The target is Nickel-responsive regulator 1, from unclassified Candidatus Micrarchaeota.

Target sequence: MSNIISISLNEKMLKELDRLRTEMGFSSRSEIIRSALRFMAQETQRKAHPGEAIYIIVYSDSPSFGKVVHGFKRLISAHLHSHLNSGKCMELIIAKGDGKQLSLLAKALLSCKGMEYSKFIYL

Starting nanobody, numbered sequentially along the chain: QVQLQESGGGLVQAGGSLRLSCAASGNLDPDEPLGWYRQAPGKEREFVAAILSAGIAFYADSVKGRFTISRDNAKNTVYLQMNSLKPEDTAVYYCASVLEGYWGQGTQVTVSS

The two are predicted to dock like this:
């Protein structure tokens, strides 16, 4: 059973939707939207749980990042900082804690201004 | 050992404001993130807000824009300013040391319609 909804997109977003639809081979706007929702649902269902986690982030201007790492330093067992050829920074963080602690670290990292990419892996 | 003591709870009408305080004593790590959680009757305790010693704050989506957390590091005290209160905000509010896992005894906030 399918339901019909209407969505308002500005011109820039609509062009990007159609570009991705064509590039990824979807037959309709509805099909790519359904695919995007499934992808987002999978990402949000990867919940933090007790154990270890890996946080990978890429950013271009984030004066808050060092403060977040410092505030959660008791959880962090390893931290790698690297400069990318694009001039952006990449951080890899390995942390140990309970699910609430790991989830809060993720939320704090996502609050950093200038974040361009994030991936959280709960082991 | 760390002790957390909340104050400032009470009864307020919808749309009103309250300010909660939490004084931390004992051997609190100066860099410990401090925060607020709440538990409504019959529900699980949920995250409300937290603040780092460096002043970076983050919030649950349900309170963002209405609540403001702040911190006085010299006094080891954290504050929660709660504005535009709704009946849904009725709960026992707990202060916590986020990484150490210490909890206060809680303070009741009741928002009447």

Every structure and outcome here comes from computational prediction, with nothing measured in an experiment.

What happens when the nanobody's CDR1 takes the substitution P33Q?

Result: The design ranks far worse than the parent sequence. P33 only grazes target G71, yet with glutamine the model cannot place the nanobody confidently. The proline may matter for its compact ring or for the way it restrains the loop's backbone.

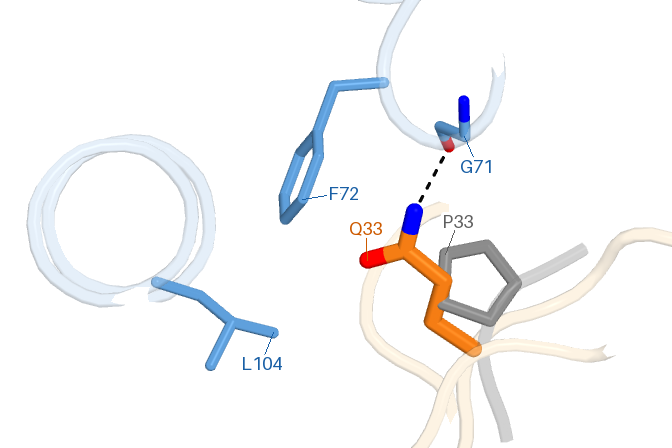
P33Q is shown near target G71, F72 and L104, with the old side chain gray, the new one orange and target residues blue. Dashes in these pictures mark polar contacts in a single prediction; the description keeps to bonds found in a majority of the models.

How does V98I, which adds one carbon to a CDR3 side chain, affect the design?

Result: It is predicted to be neutral. Both residues rest against target L104. I98 also makes a backbone hydrogen bond to target Q101, but this brings no clear advantage, and valine stays.

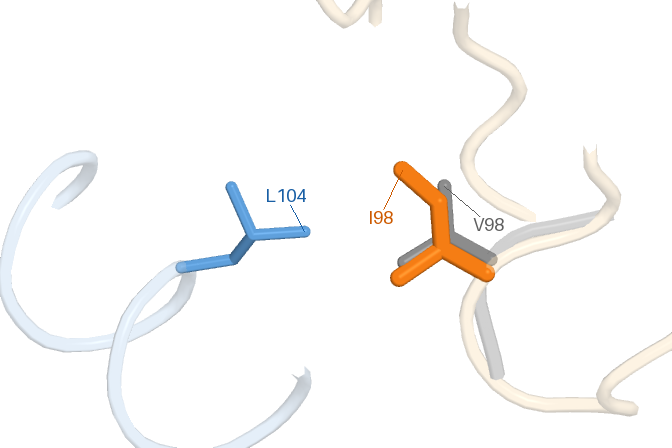
V98I is shown beside target L104.

What comes of P33N/I56D/Y59E, spread across CDR1 and CDR2?

Result: Computed binding goes down sharply, and no reliable complex emerges. In the parent sequence, I56 lies against target S64 and K67, and Y59 hydrogen bonds through its backbone to target K107. Acids might seem suited to those lysines, but aspartate gives up a nonpolar surface, and P33 is replaced as well. No single substitution can be blamed.

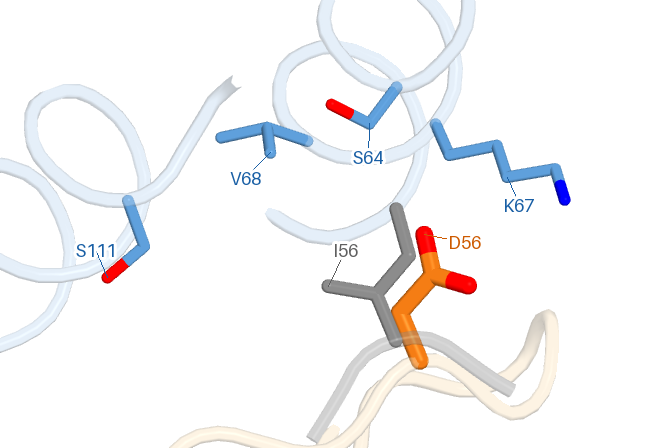
I56D is shown with target S64, K67, V68 and S111.

What does D29Y, exchanging an acid for an aromatic ring in CDR1, do?

Result: The design ranks far better. D29 hardly reaches target R74 despite their opposite charges, whereas Y29 packs against it. An aromatic face can lie along an arginine's chain and flat charged group, which may explain the gain. Elsewhere, nanobody V98 gains packing on target K100 and Q101, and framework W103 on K100, while nanobody E100 stops packing on R74 but keeps its salt bridge. This design becomes the parent sequence.

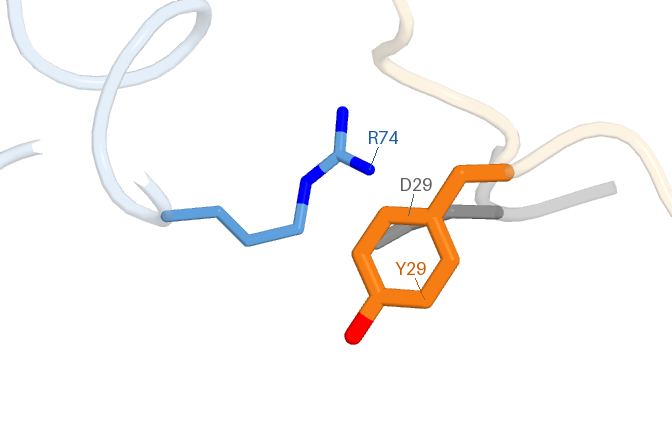
D29Y is shown beside target R74.

How does the nanobody respond to Y29G/D31T/V98I?

Result: The combination is predicted to be strongly deleterious, leaving the binding position uncertain. Glycine removes the ring that lies on target R74. Threonine replaces D31, which hydrogen bonds to target H70 and forms a salt bridge with target K73. Either loss could be costly, and neither can be separated from the change at position 98.

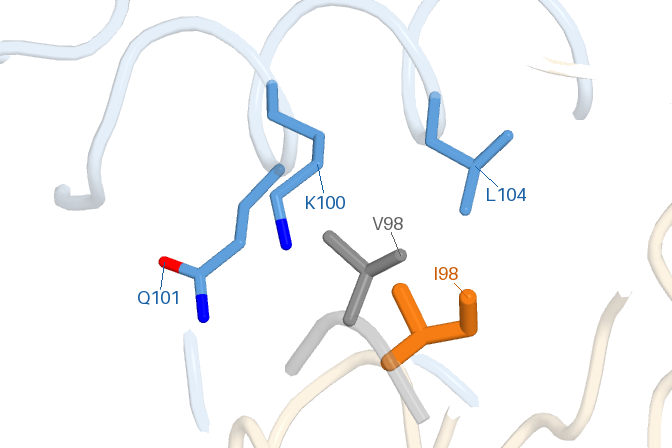
V98I is shown with target K100, Q101 and L104.

What follows from I56T in CDR2?

Result: Computed binding falls a long way. I56 packs against target S64 and K67, while T56 keeps no stable contact. Nanobody L52 also loses target V68, and F58 loses target L104, with new contacts elsewhere failing to compensate. Threonine is branched like isoleucine but shorter and polar, suggesting that this site needs more nonpolar reach.

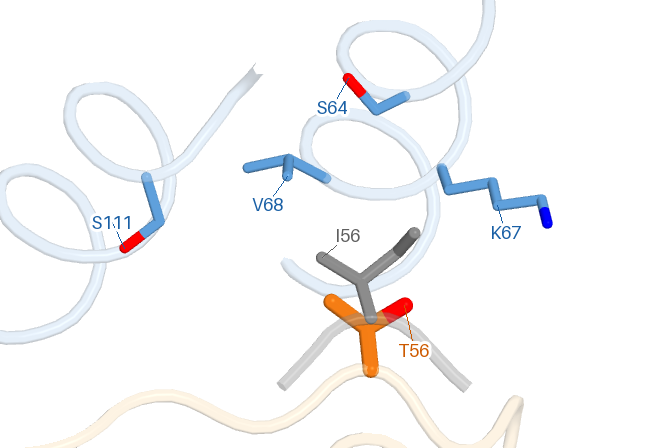
I56T is shown with target S64, K67, V68 and S111.

What does V98I do by itself, now that the parent sequence carries Y29?

Result: It ranks worse. V98 now packs on target K100, Q101 and L104. Isoleucine keeps L104 and the backbone hydrogen bond to Q101, but loses the other packing. The interface may have settled in a way that leaves less room here, so a substitution that is neutral in one background can be deleterious in another.

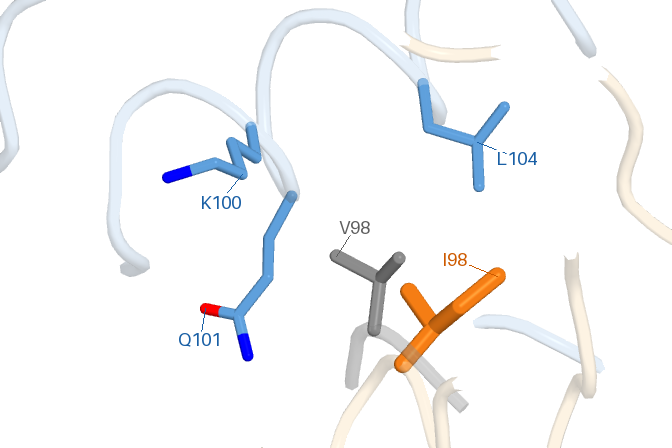
V98I is shown among target K100, Q101 and L104.

And what about V98Y at the same position?

Result: Tyrosine is predicted to be strongly deleterious. It still touches target L104, but the packing on target K100 and Q101 disappears, along with the backbone hydrogen bond. A plausible reading is that the large ring displaces CDR3 from its close approach to this helix.

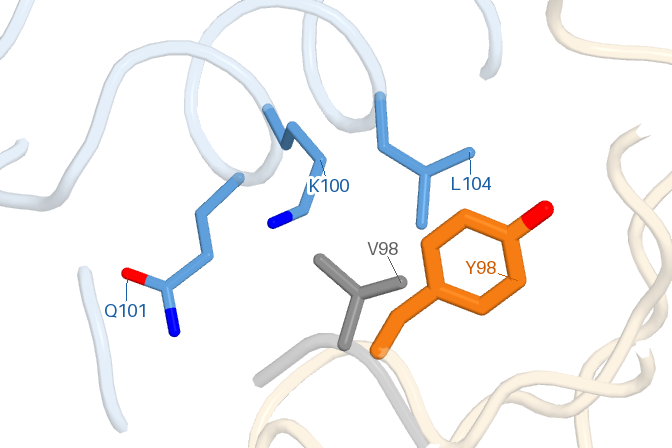
V98Y is shown with target K100, Q101 and L104.

How does P33A fare in CDR1?

Result: Computed binding goes down. In the current parent sequence, P33 packs against target F72, whereas alanine only brushes F72 and L104. With the longer glutamine also ranking lower, the likely requirement is proline's particular shape or stiffness.

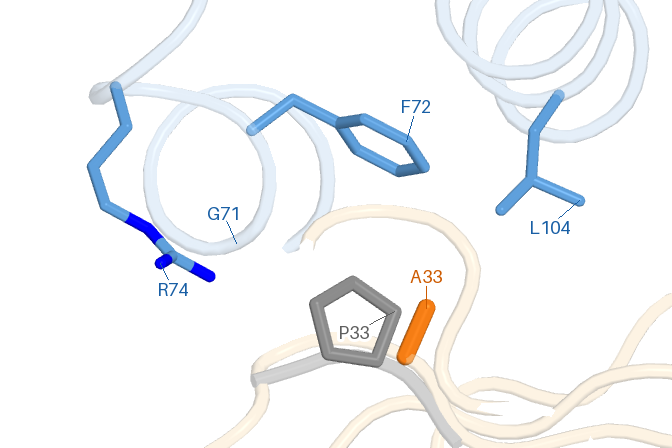
P33A is shown with target G71, F72, R74 and L104.

What is the effect of A50G/F58Y/L99A, in CDR2 and CDR3?

Result: The design ranks far worse and yields no dependable arrangement of the two proteins. Nanobody A50 has little contact to lose, but F58 covers target L104, K107, A108 and S111, and L99 sits against target F72 and L75. Adding a hydroxyl at 58 and shortening 99 could each disturb nonpolar packing, though their shares are unknown.

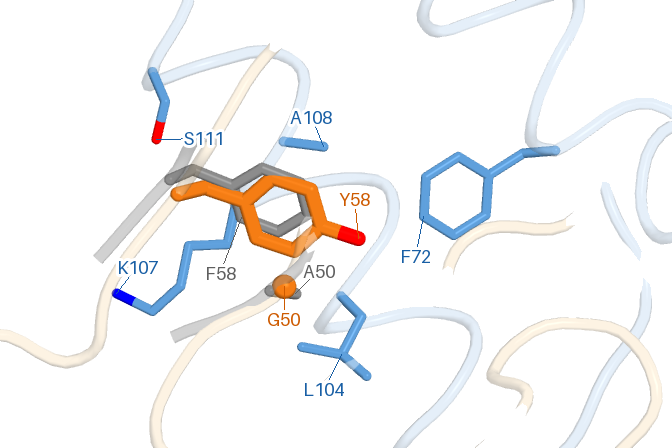
F58Y and A50G are shown with target F72, L104, K107, A108 and S111.

Where does A57L/F58L/L99G leave the design?

Result: Computed binding drops steeply, and the model again finds no convincing complex. Nanobody A57 has no lasting target contact. Leucine at 58 offers less surface than the ring, and glycine at 99 removes the side chain that meets target F72 and L75. Lost packing is a reasonable suspect, but the substitutions are not isolated.

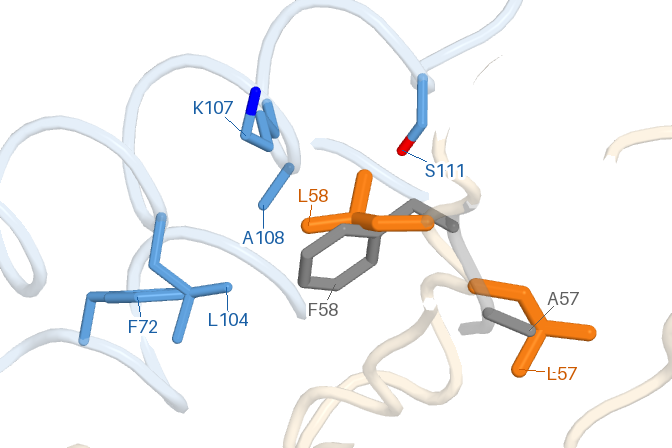
F58L and A57L, laid onto the parent sequence's pose, are shown with target F72, L104, K107, A108 and S111.

What happens with F58M alone?

Result: It is predicted to be neutral. Methionine keeps the packing on target L104, K107 and A108, giving up S111, while nanobody A50 gains contact with L104. A long, flexible nonpolar chain apparently can stand in for the ring. With no clear gain, the parent sequence keeps F58.

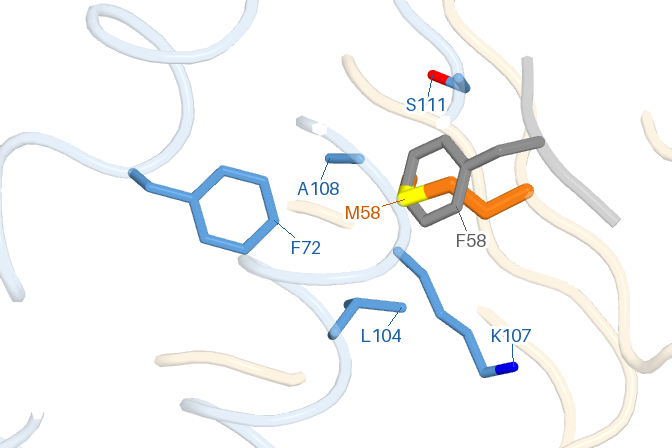
F58M is shown with target F72, L104, K107, A108 and S111.

How does Y29D/A54D/L99S, with a substitution in each CDR, compare?

Result: It ranks far worse, with no trustworthy placement on the target. Y29D reverses the earlier beneficial substitution at target R74. A54D puts a charge where alanine packs on target K67, and L99S offers a small polar group to the nonpolar target F72 and L75. The reversal could account for much of the drop, so little is learned about the others.

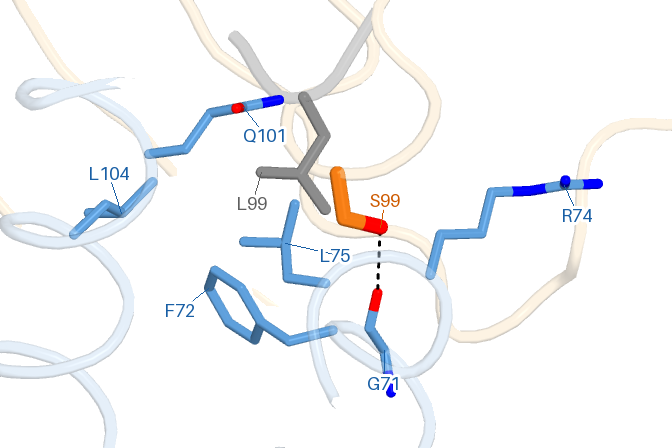
L99S is shown with target G71, F72, R74, L75, Q101 and L104.

What does L52N do in CDR2?

Result: Computed binding goes down greatly, and the complex is no longer confidently modelled. L52 packs on target V68 and F72. Asparagine is similar in size, but its amide needs hydrogen bonding partners that those side chains cannot supply, which probably explains the loss.

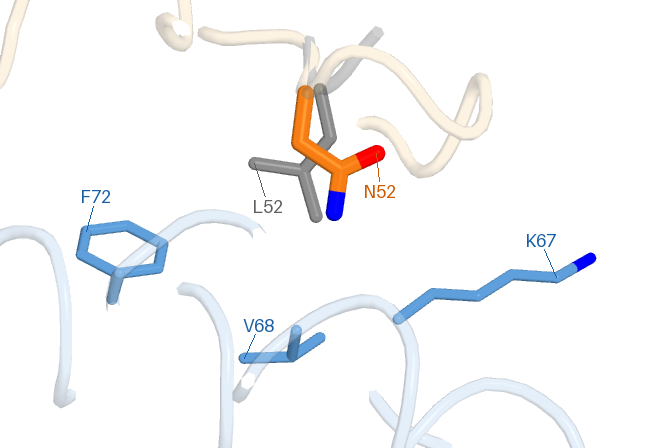
L52N, laid onto the parent sequence's pose, is shown with target K67, V68 and F72.

How does V98S, a smaller and polar choice, fare in CDR3?

Result: It ranks about the same, and valine is retained. Serine makes only glancing contact with target Q101 and L104. Meanwhile, nanobody E32 gains packing on target R74, L99 a backbone hydrogen bond to it, and P33 packing on L104, although E100 loses its salt bridge and L52 its contact with F72. These shifts may balance out. Since serine also gives up valine's packing, excess bulk better explains the isoleucine and tyrosine results.

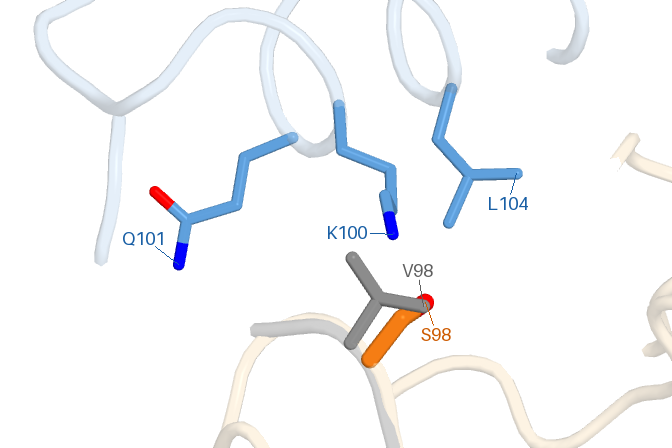
V98S is shown with target K100, Q101 and L104.

What comes of L52V/L99I/E100Y?

Result: The set is predicted to be strongly deleterious, and no clear binding position is found. Positions 52 and 99 stay nonpolar, but now branch closer to the backbone, which could spoil their fit around target F72. Tyrosine also cannot reproduce the salt bridge from nanobody E100 to target R74. Any of these changes may contribute.

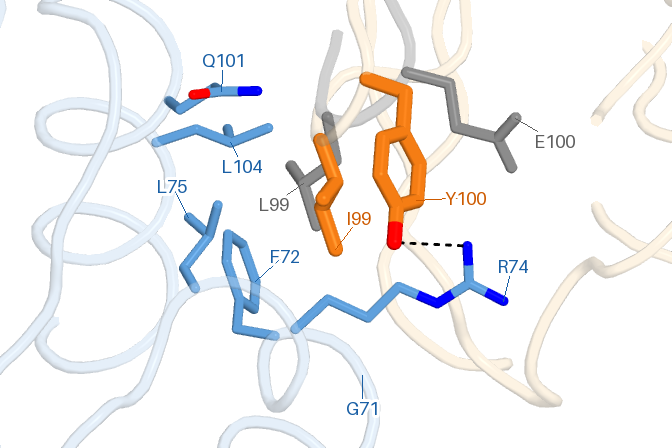
L99I and E100Y are shown with target G71, F72, R74, L75, Q101 and L104.

What is the effect of I56F in CDR2?

Result: Computed binding goes up. Phenylalanine keeps isoleucine's packing on target S64 and K67 and extends to V68, S111 and the loop residue C112. Nanobody L52 also gains contact with K67. The ring seems to span the space between helical stretches of the target, consistent with the poor showing of the smaller threonine. I56F joins Y29 in the parent sequence.

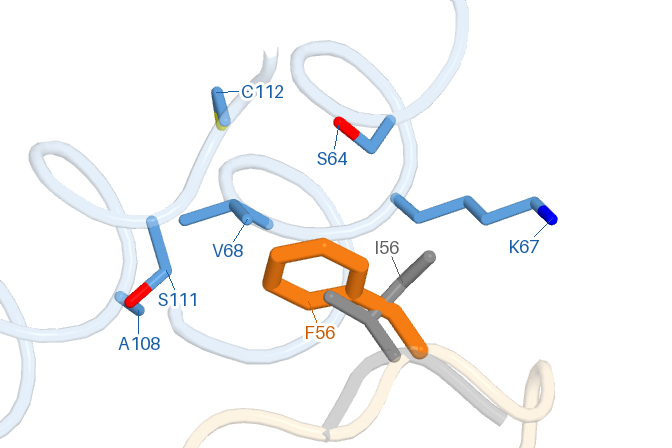
I56F is shown with target S64, K67, V68, A108, S111 and C112.

How does Y29F/E32G/A54S perform across CDR1 and CDR2?

Result: The combination is predicted to be beneficial and is carried forward. F29 packs on target K73 as well as R74. G32 gives up glutamate's packing and salt bridge with R74 and only skims target G71, while S54 keeps alanine's contact with target K67. Nanobody L52 shifts from K67 to G71, and F58 loses S111. Broader ring contact or a more flexible CDR1 might help, but no substitution can be credited individually.

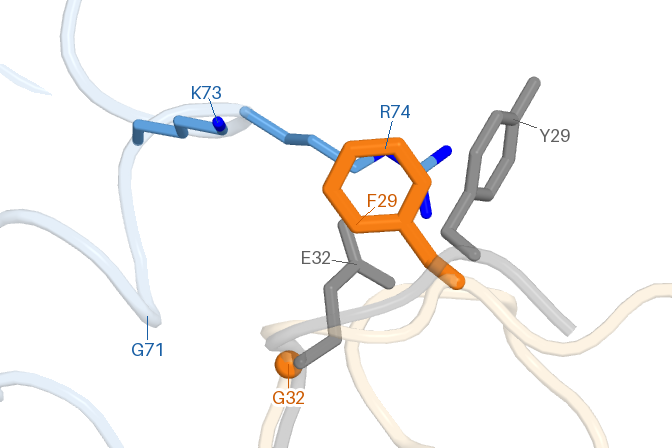
Y29F and E32G are shown with target G71, K73 and R74.

This design is the best overall. It differs from the start by D29F/E32G/A54S/I56F, ranks far better, and has a confidently predicted interface.

Final sequence: QVQLQESGGGLVQAGGSLRLSCAASGNLFPDGPLGWYRQAPGKEREFVAAILSSGFAFYADSVKGRFTISRDNAKNTVYLQMNSLKPEDTAVYYCASVLEGYWGQGTQVTVSS

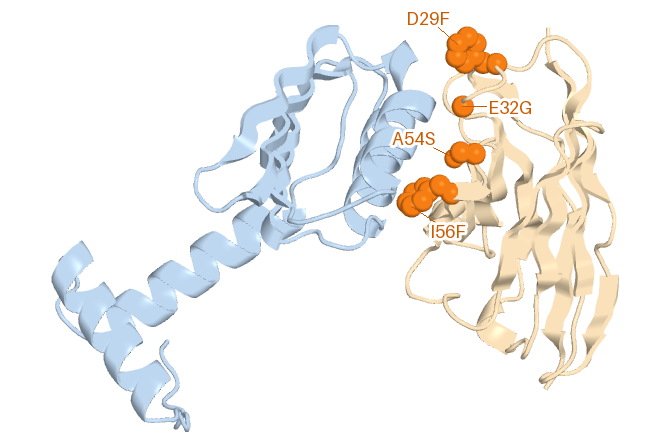
The whole final complex is shown with the target pale blue, the nanobody pale orange and the side chains that differ from the start as orange spheres.

Against this largely helical target surface, the predictions favor aromatic rings at two nanobody positions: 29, lying against target K73 and R74, and 56, reaching from target S64, K67 and V68 to S111 and C112. Between them, they favor proline at 33, against target F72 and L104, and leucine at 52, near target G71. Position 58 suits a sizeable nonpolar side chain, phenylalanine or methionine, over target L104, K107 and A108, beside framework F47. Position 98 suits valine or serine, with larger residues ranking worse once position 29 carries tyrosine.

The best design also keeps L99 against target F72 and L75, D31 paired with target H70 and K73, and E100 paired with target R74. Retaining these is prudent, although they are only ever replaced alongside other residues.

The predictions argue against polar replacements such as asparagine at 52 or threonine at 56, against losing the proline at 33, and against bulk at 98. They also caution against choosing an acid simply because the target is rich in lysine and arginine: at position 29, a ring packed against the arginine is predicted to serve far better than an opposite charge nearby.